A tryptophan on a strand, beside a helix bearing both hydrophobic and charged side chains, was the most distinctive residue of this binding site. The target was a GAF domain-containing protein from Nocardioides, possibly just one domain of it, and the binder was a helical minibinder of 85 residues.

Target sequence: MGHTRRVSDPRPAYTGQRHDDVALRLRERLNVRIALLSTFHDERHFFIGASGLPDDLDRAREIPLIESFCTYVRDHGAQLIVDDVSLEKRVAAHPLIAELGIHSYAGWQITDGAGRIIGVLSVMDDKPRSWTAPELILLMDEAHASAAAVKASIEEQ

Starting binder sequence: GKEERRARMRRYFDTVMGHFERQYEKEVREAEDAYYNKGGSLEDMLSSIASALKRKERNQAKNKEVYENSDGDDDDLQALVQVAL

Co-folded model of the target and the binder:
């Protein structure tokens, strides 16, 4: 029988945590298509804050880590800033990037006190753009401010 | 506290430094593309890269000056943002 065994998901995104307001604020302030506050644990990528996701992802609020684009953050240090996805073949070929129609991306690592990556705050747009330093400062500052929420979300699970 | 203000100042400083680095890398790629793919001259490519490098160095030096003269208060954070505008 092809019943899919779920990866353990002890905390769906319907908890009382209100991190979608962080994502909505970023989406409005930066005028982008999608903003995400993401955590990573147990081989899964969770969206504990989201604004602008298509309905199926917004309902699911998680994907397997192997399908996560944010793993490129680990390969590029503390952040990944892409003005034009079409000029980055590794990024452009990623299935989720293609499915969402993403053409620009800015993501900032969230780390714990030991320096481990526990999440990413990210924004994505459906056209290329030149990310400005004030925009990246806003993203960095919000990412740093989100560390406690990310850690609390992980600890609830 | 004072340590938290310094840490935030450092994060702003690093972000602005990285921004100017990425702008330089973008200008280099654009100059190379013009030469290799669009019939541009080698002289124009080298001149564009040299100008981009000088702009990066000038902007990063200004960022360093603001950072090194700071105590990390709110006026100092705004000064770093202003360097990037």

All structures were predicted, and the effect of each substitution was inferred from the modelled interface rather than measured.

The binder's first helix made nearly all the initial contacts. Its Arg8 formed a salt bridge with target Asp141, while its Arg11 and Tyr12 lay against target Met140 and hydrogen-bonded to target His144 and Asp141, respectively. Binder Thr15 met the tryptophan, Trp108. Farther along, binder His19 rested on target Thr132 and Ala133, binder Arg22 on target Ile81, and binder Lys26 paired with target Asp83. Outside this helix, the binder's terminal Leu85 touched target Pro134.

Each mutant was built from and compared with the working design, the best binder up to that point, which was initially the starting sequence.

## Mutant 1: Glu4Met and Arg8Phe

Glu4Met with Arg8Phe was computed to be strongly unfavorable. Binder Glu4 had only grazed target His144, whereas Arg8 had paired with target Asp141, something an uncharged phenyl ring cannot do. No reliable binding arrangement emerged. The lost charge pair was a plausible cause, although the two substitutions were not separated.

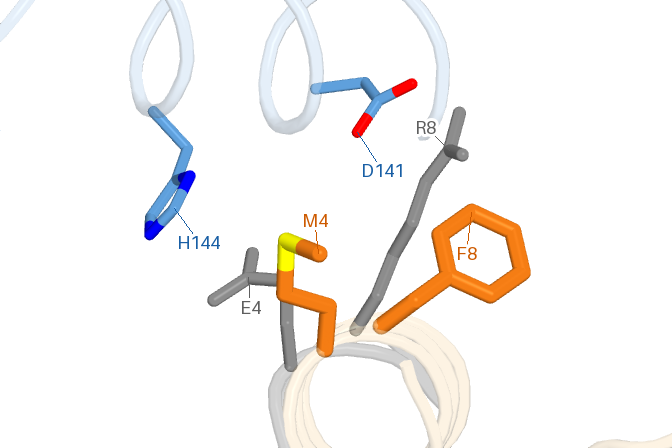
Arg8Phe and Glu4Met laid onto the earlier pose near target Asp141 and His144, with old side chains gray, new ones orange and target residues blue. Here and below, any dashes link polar atoms that lie close in one sampled model; the text counts only contacts that most of the models share.

## Mutant 2: Arg11Tyr and Leu85Phe

The combination of Arg11Tyr and Leu85Phe ranked far lower. Binder Arg11 had lain against target Met140 and His144, hydrogen-bonding to the latter, and Leu85 had rested on target Pro134. Both flexible side chains gave way to rigid rings, and the binder could no longer be placed with confidence. Either ring might have been responsible.

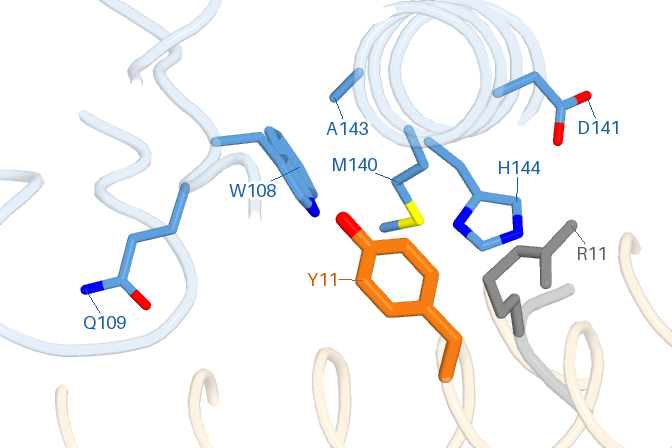
Arg11Tyr among target residues including Trp108, Met140 and His144.

## Mutant 3: Val16Leu and Gln23Glu

With Val16Leu and Gln23Glu, the binder was predicted to bind better. Its Val16 had hardly reached target Ile137, but leucine, one carbon longer, settled against it. Gln23 had made no consistent contact, and the new glutamate sat near target Asp83, where like charges would be expected to repel. Better hydrophobic packing was therefore the likelier explanation, though neither substitution was tested alone. Both entered the working design.

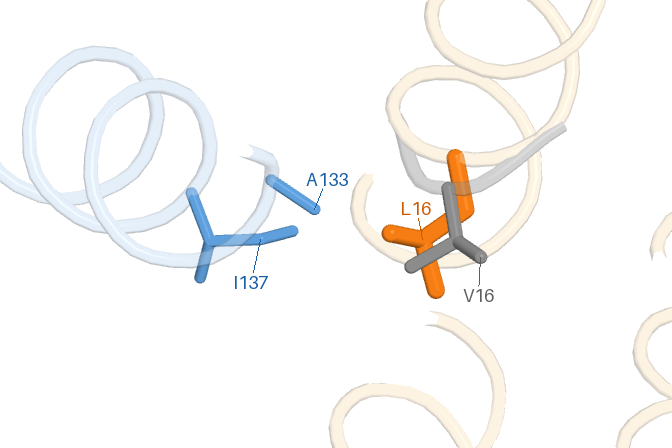
Val16Leu beside target Ala133 and Ile137.

## Mutant 4: Arg8Asn

Arg8Asn alone was predicted to be very harmful. Asparagine can donate hydrogen bonds, but it is neutral and much shorter than the arginine that had reached target Asp141. The model found no dependable pose, suggesting that polarity could not stand in for a salt bridge here.

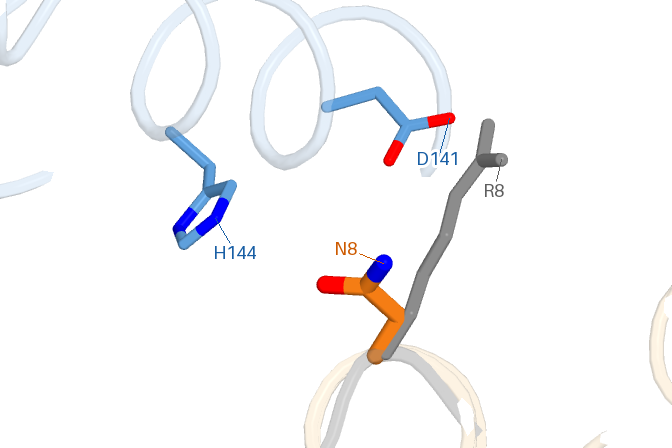
Arg8Asn laid onto the earlier pose, near target Asp141 and His144.

## Mutant 5: Arg11Glu and Tyr12Asp

Introducing Arg11Glu and Tyr12Asp was computed to be highly unfavorable. The binder adopted a different pose. Its position 11 left target Met140 and His144 and merely brushed target Gly77 and Gln109. Binder Tyr12 had covered target Ile137 and Met140 and hydrogen-bonded to Asp141; the aspartate instead bonded to target Trp108 and His144 and touched Met140.

Two new acids near target Asp141, together with the loss of an aromatic ring, may have made the original arrangement untenable. Fresh hydrogen bonds did not make up the difference.

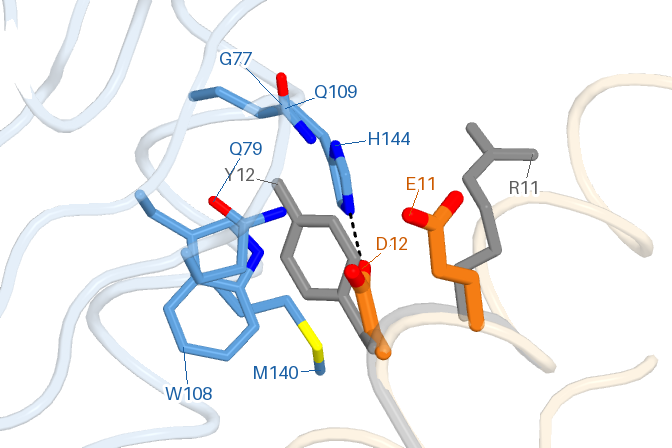
Tyr12Asp and Arg11Glu, with the old binder laid onto the new pose, near target Gly77, Trp108, Gln109, Met140 and His144.

## Mutant 6: Arg11His

The Arg11His mutant ranked far below the working design. Its placement was uncertain, and this time position 11 alone was responsible. Arginine had offered a long stem for packing against target Met140 and a charged tip for bonding to target His144. Histidine, shorter and mostly neutral, probably could not do both jobs.

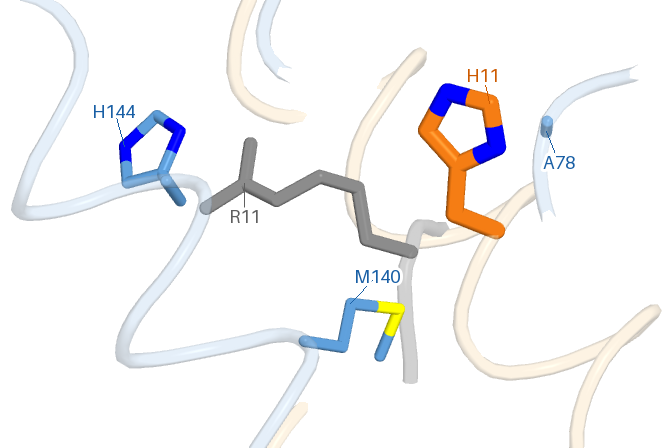
Arg11His near target Ala78, Met140 and His144.

## Mutant 7: Arg11Asn and Thr15Phe

Arg11Asn together with Thr15Phe was predicted to bind much worse. Binder Thr15 had fitted against target Trp108, Leu136 and Ile137, where a phenyl ring might have been too bulky despite the hydrophobic surroundings. Asparagine also lacked arginine's reach toward target His144. With no credible pose, and Arg11 already known to be sensitive, the cost of the phenylalanine remained open.

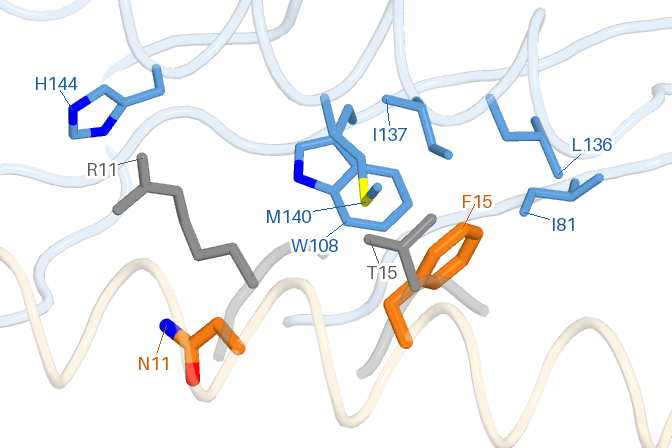
Thr15Phe and Arg11Asn near target Trp108, Leu136, Ile137, Met140 and His144.

## Mutant 8: Arg8Gly

Removing a side chain through Arg8Gly was computed to be very unfavorable. Nothing remained to pair with target Asp141, and no well-defined complex was predicted. Glycine can also destabilize a helix, but the similar result with asparagine and phenylalanine pointed to the missing salt bridge as the common factor.

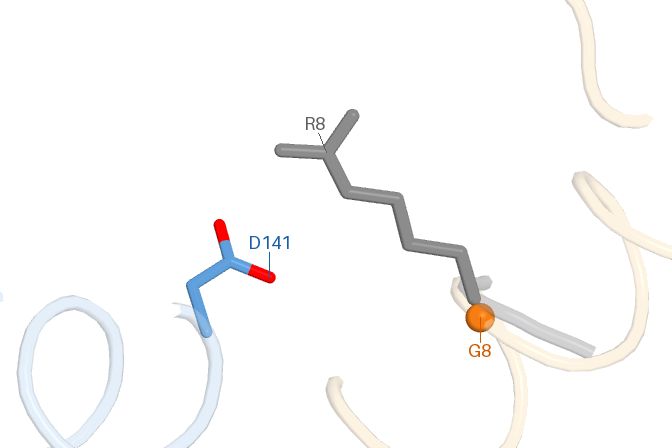
Arg8Gly laid onto the earlier pose, opposite target Asp141.

## Mutant 9: Arg11Met and Leu85Phe

Paired with Leu85Phe, Arg11Met ranked much lower. The binder's methionine still touched target Met140, but the packing and hydrogen bond with target His144 were gone. Its Phe85 lay on target Pro134, as leucine had. This suggested that imitating arginine's hydrophobic stem was insufficient without the polar tip, although a cost from Phe85 could not be excluded.

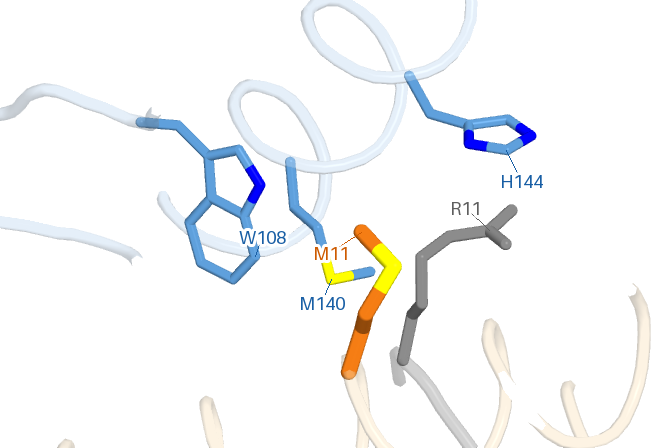
Arg11Met beside target Trp108, Met140 and His144.

## Mutant 10: His19Ile and Arg22Met

The substitutions His19Ile and Arg22Met were jointly predicted to be very harmful. Binder His19 had laid its flat ring on target Thr132 and Ala133, and Arg22 had leaned on target Ile81. Hydrophobic replacements might seem suited to such contacts, yet the mutant had no trustworthy pose. Ring shape, charge or both could have mattered.

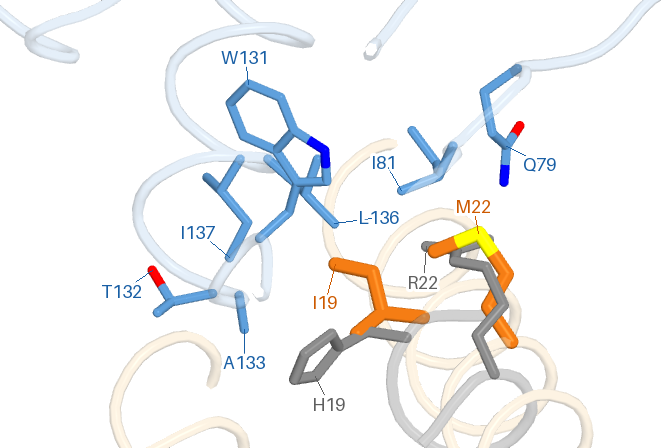
His19Ile and Arg22Met near target Ile81, Thr132, Ala133 and Leu136.

## Mutant 11: Arg22Phe

On its own, Arg22Phe was predicted to bind far worse. Phenylalanine might in principle have kept the contact with target Ile81, but the model could not settle on an arrangement. That contact alone did not explain so large a loss. Arginine's positive charge may have helped on this acidic part of the target, near Asp83, even without a salt bridge.

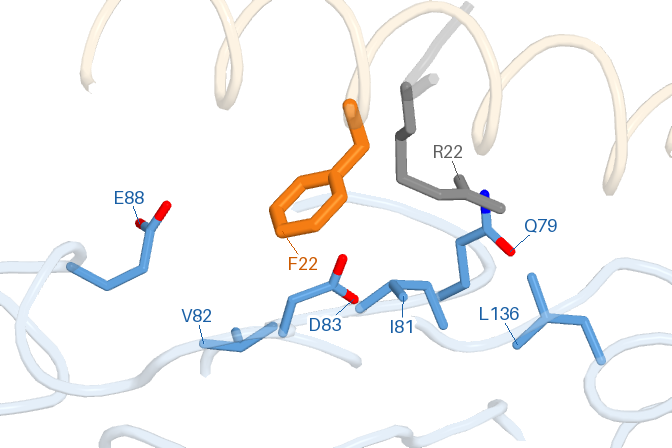
Arg22Phe near target Gln79, Ile81, Asp83 and Glu88.

## Mutant 12: Thr15Leu and Leu16Ile

Thr15Leu plus Leu16Ile ranked far lower. The pose became unreliable. Leucine may have crowded the space that binder Thr15 had occupied against target Trp108, Leu136 and Ile137. At binder position 16, isoleucine branches next to the backbone, like the original valine, and may have reached target Ile137 less well than leucine. Their separate effects were unknown.

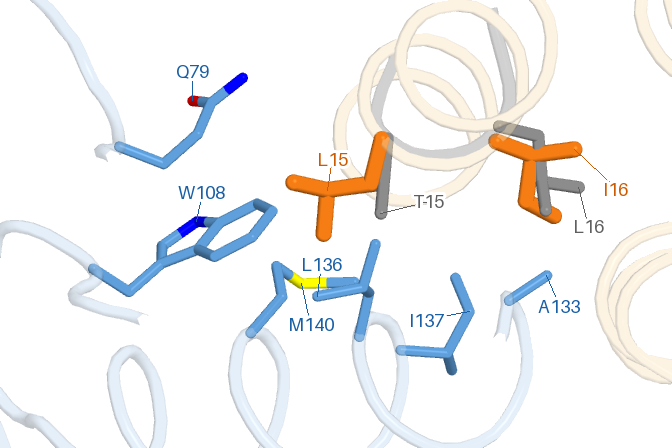
Thr15Leu and Leu16Ile laid onto the earlier pose, near target Trp108, Leu136 and Ile137.

## Mutant 13: Arg8His and Arg22Met

Combining Arg8His with Arg22Met was computed to be strongly unfavorable. Histidine was a poor chemical match for the salt bridge to target Asp141, being short and seldom charged at neutral pH, while methionine removed the charge beside target Ile81. No convincing pose remained. Both positions had proved sensitive alone, so either substitution could have sufficed.

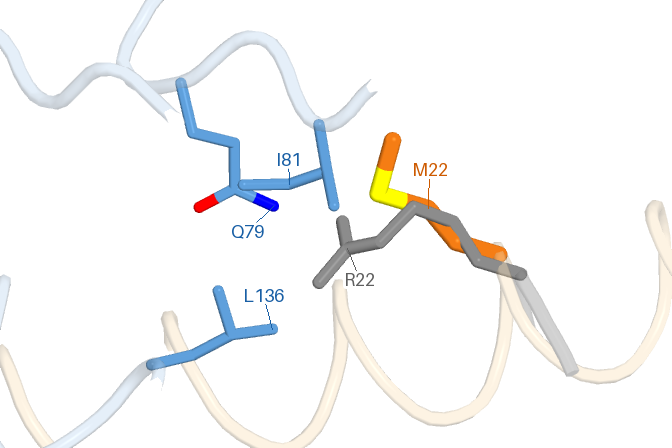
Arg22Met beside target Gln79, Ile81 and Leu136.

## Mutant 14: Arg11Gln and His19Asn

A binder carrying Arg11Gln and His19Asn was predicted to bind much worse. Both amides could still form hydrogen bonds, but glutamine had less reach toward target His144, and asparagine offered less surface to target Thr132 and Ala133. The complex was poorly defined. Since every earlier replacement of Arg11 had accompanied a large loss, this said little about position 19.

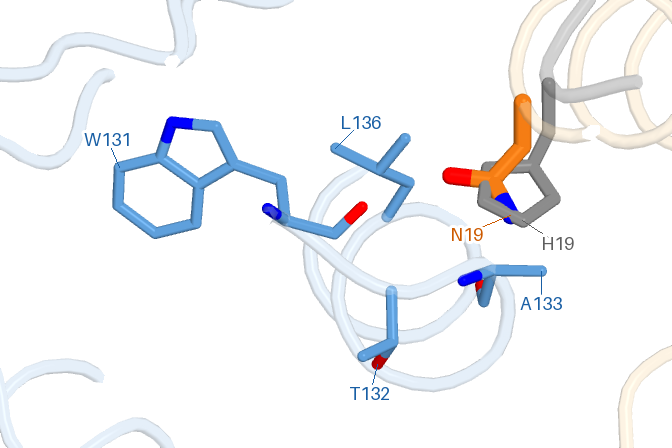
His19Asn near target Trp131, Thr132, Ala133 and Leu136.

## Mutant 15: Arg22Leu

Arg22Leu was predicted to be severely harmful. Leucine would ordinarily be a natural partner for target Ile81, yet the binder again lacked a reliable placement. Taken with the phenylalanine and methionine mutants, this suggested that binder Arg22 supplied more than hydrophobic contact, perhaps through its charge or its polar tip.

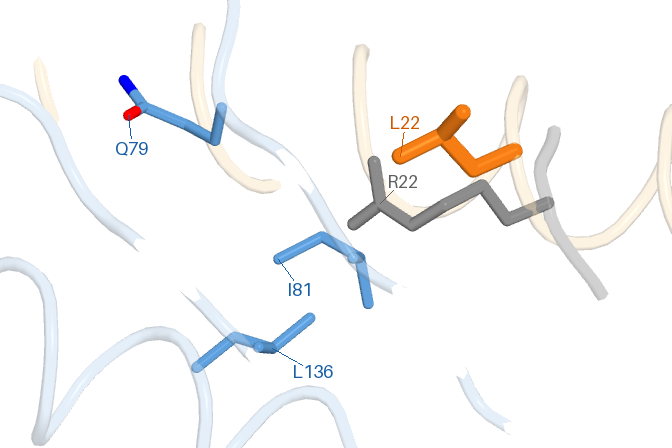
Arg22Leu next to target Gln79, Ile81 and Leu136.

## Mutant 16: His19Phe and Gln82Glu

His19Phe with Gln82Glu ranked higher. The binder's phenylalanine lay on target Thr132 and Ala133, as histidine had. It preserved a flat ring, unlike isoleucine or asparagine, and its larger, less polar face may have covered that patch better. Position 82, on the binder's third helix, had no lasting target contact before or after, although an indirect contribution was possible. Both substitutions were carried forward.

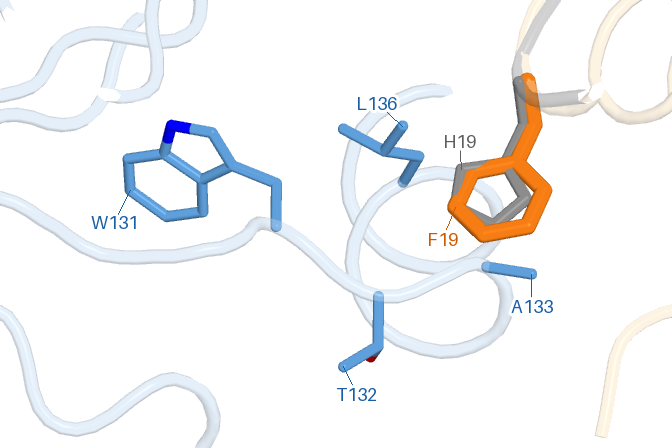
His19Phe beside target Trp131, Thr132, Ala133 and Leu136.

## Mutant 17: Asn63Leu

The single substitution Asn63Leu was computed to be favorable. Neither side chain, on the binder's second helix, made a persistent contact with the target, so the interface did not explain the gain. Leucine favors helices more than asparagine does and may have steadied the binder's own fold. It was kept in the working design.

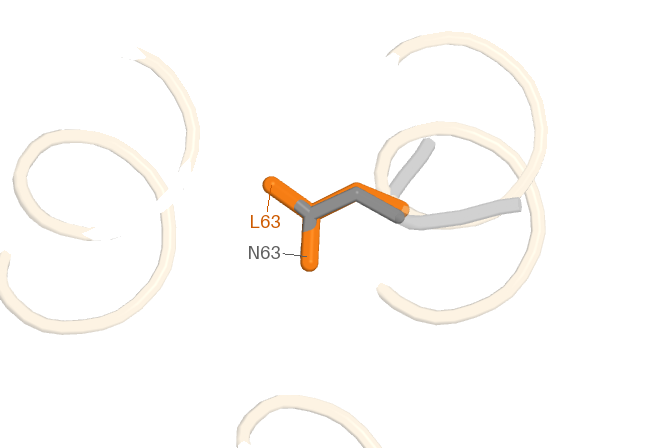
Asn63Leu, with no target residue close enough to be drawn.

## What the predictions favored

The best design overall was mutant 17, carrying Val16Leu, His19Phe, Gln23Glu, Asn63Leu and Gln82Glu. It ranked far higher than the start and had a confidently predicted interface. The original contacts remained, joined by binder Leu16 against target Ile137 and a hydrogen bond from binder Lys26 to target Ser130.

Final binder sequence: GKEERRARMRRYFDTLMGFFEREYEKEVREAEDAYYNKGGSLEDMLSSIASALKRKERNQAKLKEVYENSDGDDDDLQALVEVAL

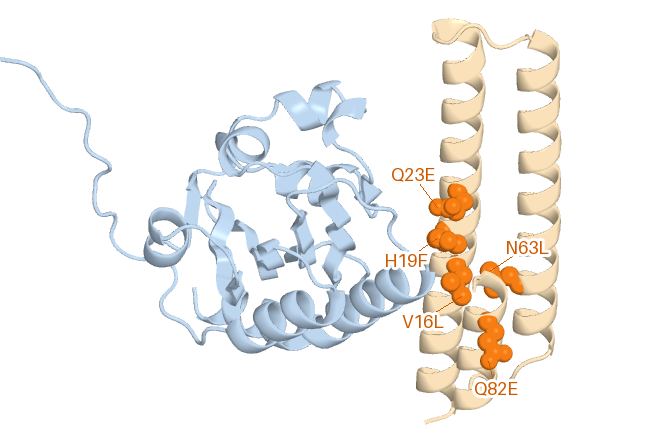
The whole final complex, with the target pale blue, the binder pale orange and the side chains that differ from the start as orange spheres.

The predictions favored one binder helix presenting three arginines: Arg8 paired with target Asp141, Arg11 spanning target Met140 and His144, and Arg22 over target Ile81. Single substitutions at each were computed to be very unfavorable.

Between these, the favored arrangement had binder Tyr12 covering target Ile137 and Met140 while bonding to Asp141, a small Thr15 against target Trp108, Leu16 reaching target Ile137, and an aromatic ring at position 19 over target Thr132 and Ala133. That evidence was less direct, since these positions changed only in pairs of substitutions. Binder Lys26, paired with target Asp83, and Leu85, on target Pro134, completed the interface, but neither was tested alone. Away from the target, leucine was preferred to asparagine at binder position 63.

The predictions argued most firmly against replacing the three arginines, even with hydrophobic residues that seemed to match their neighbors. More tentatively, they argued against acids at binder positions 11 and 12 and against extra bulk at position 15.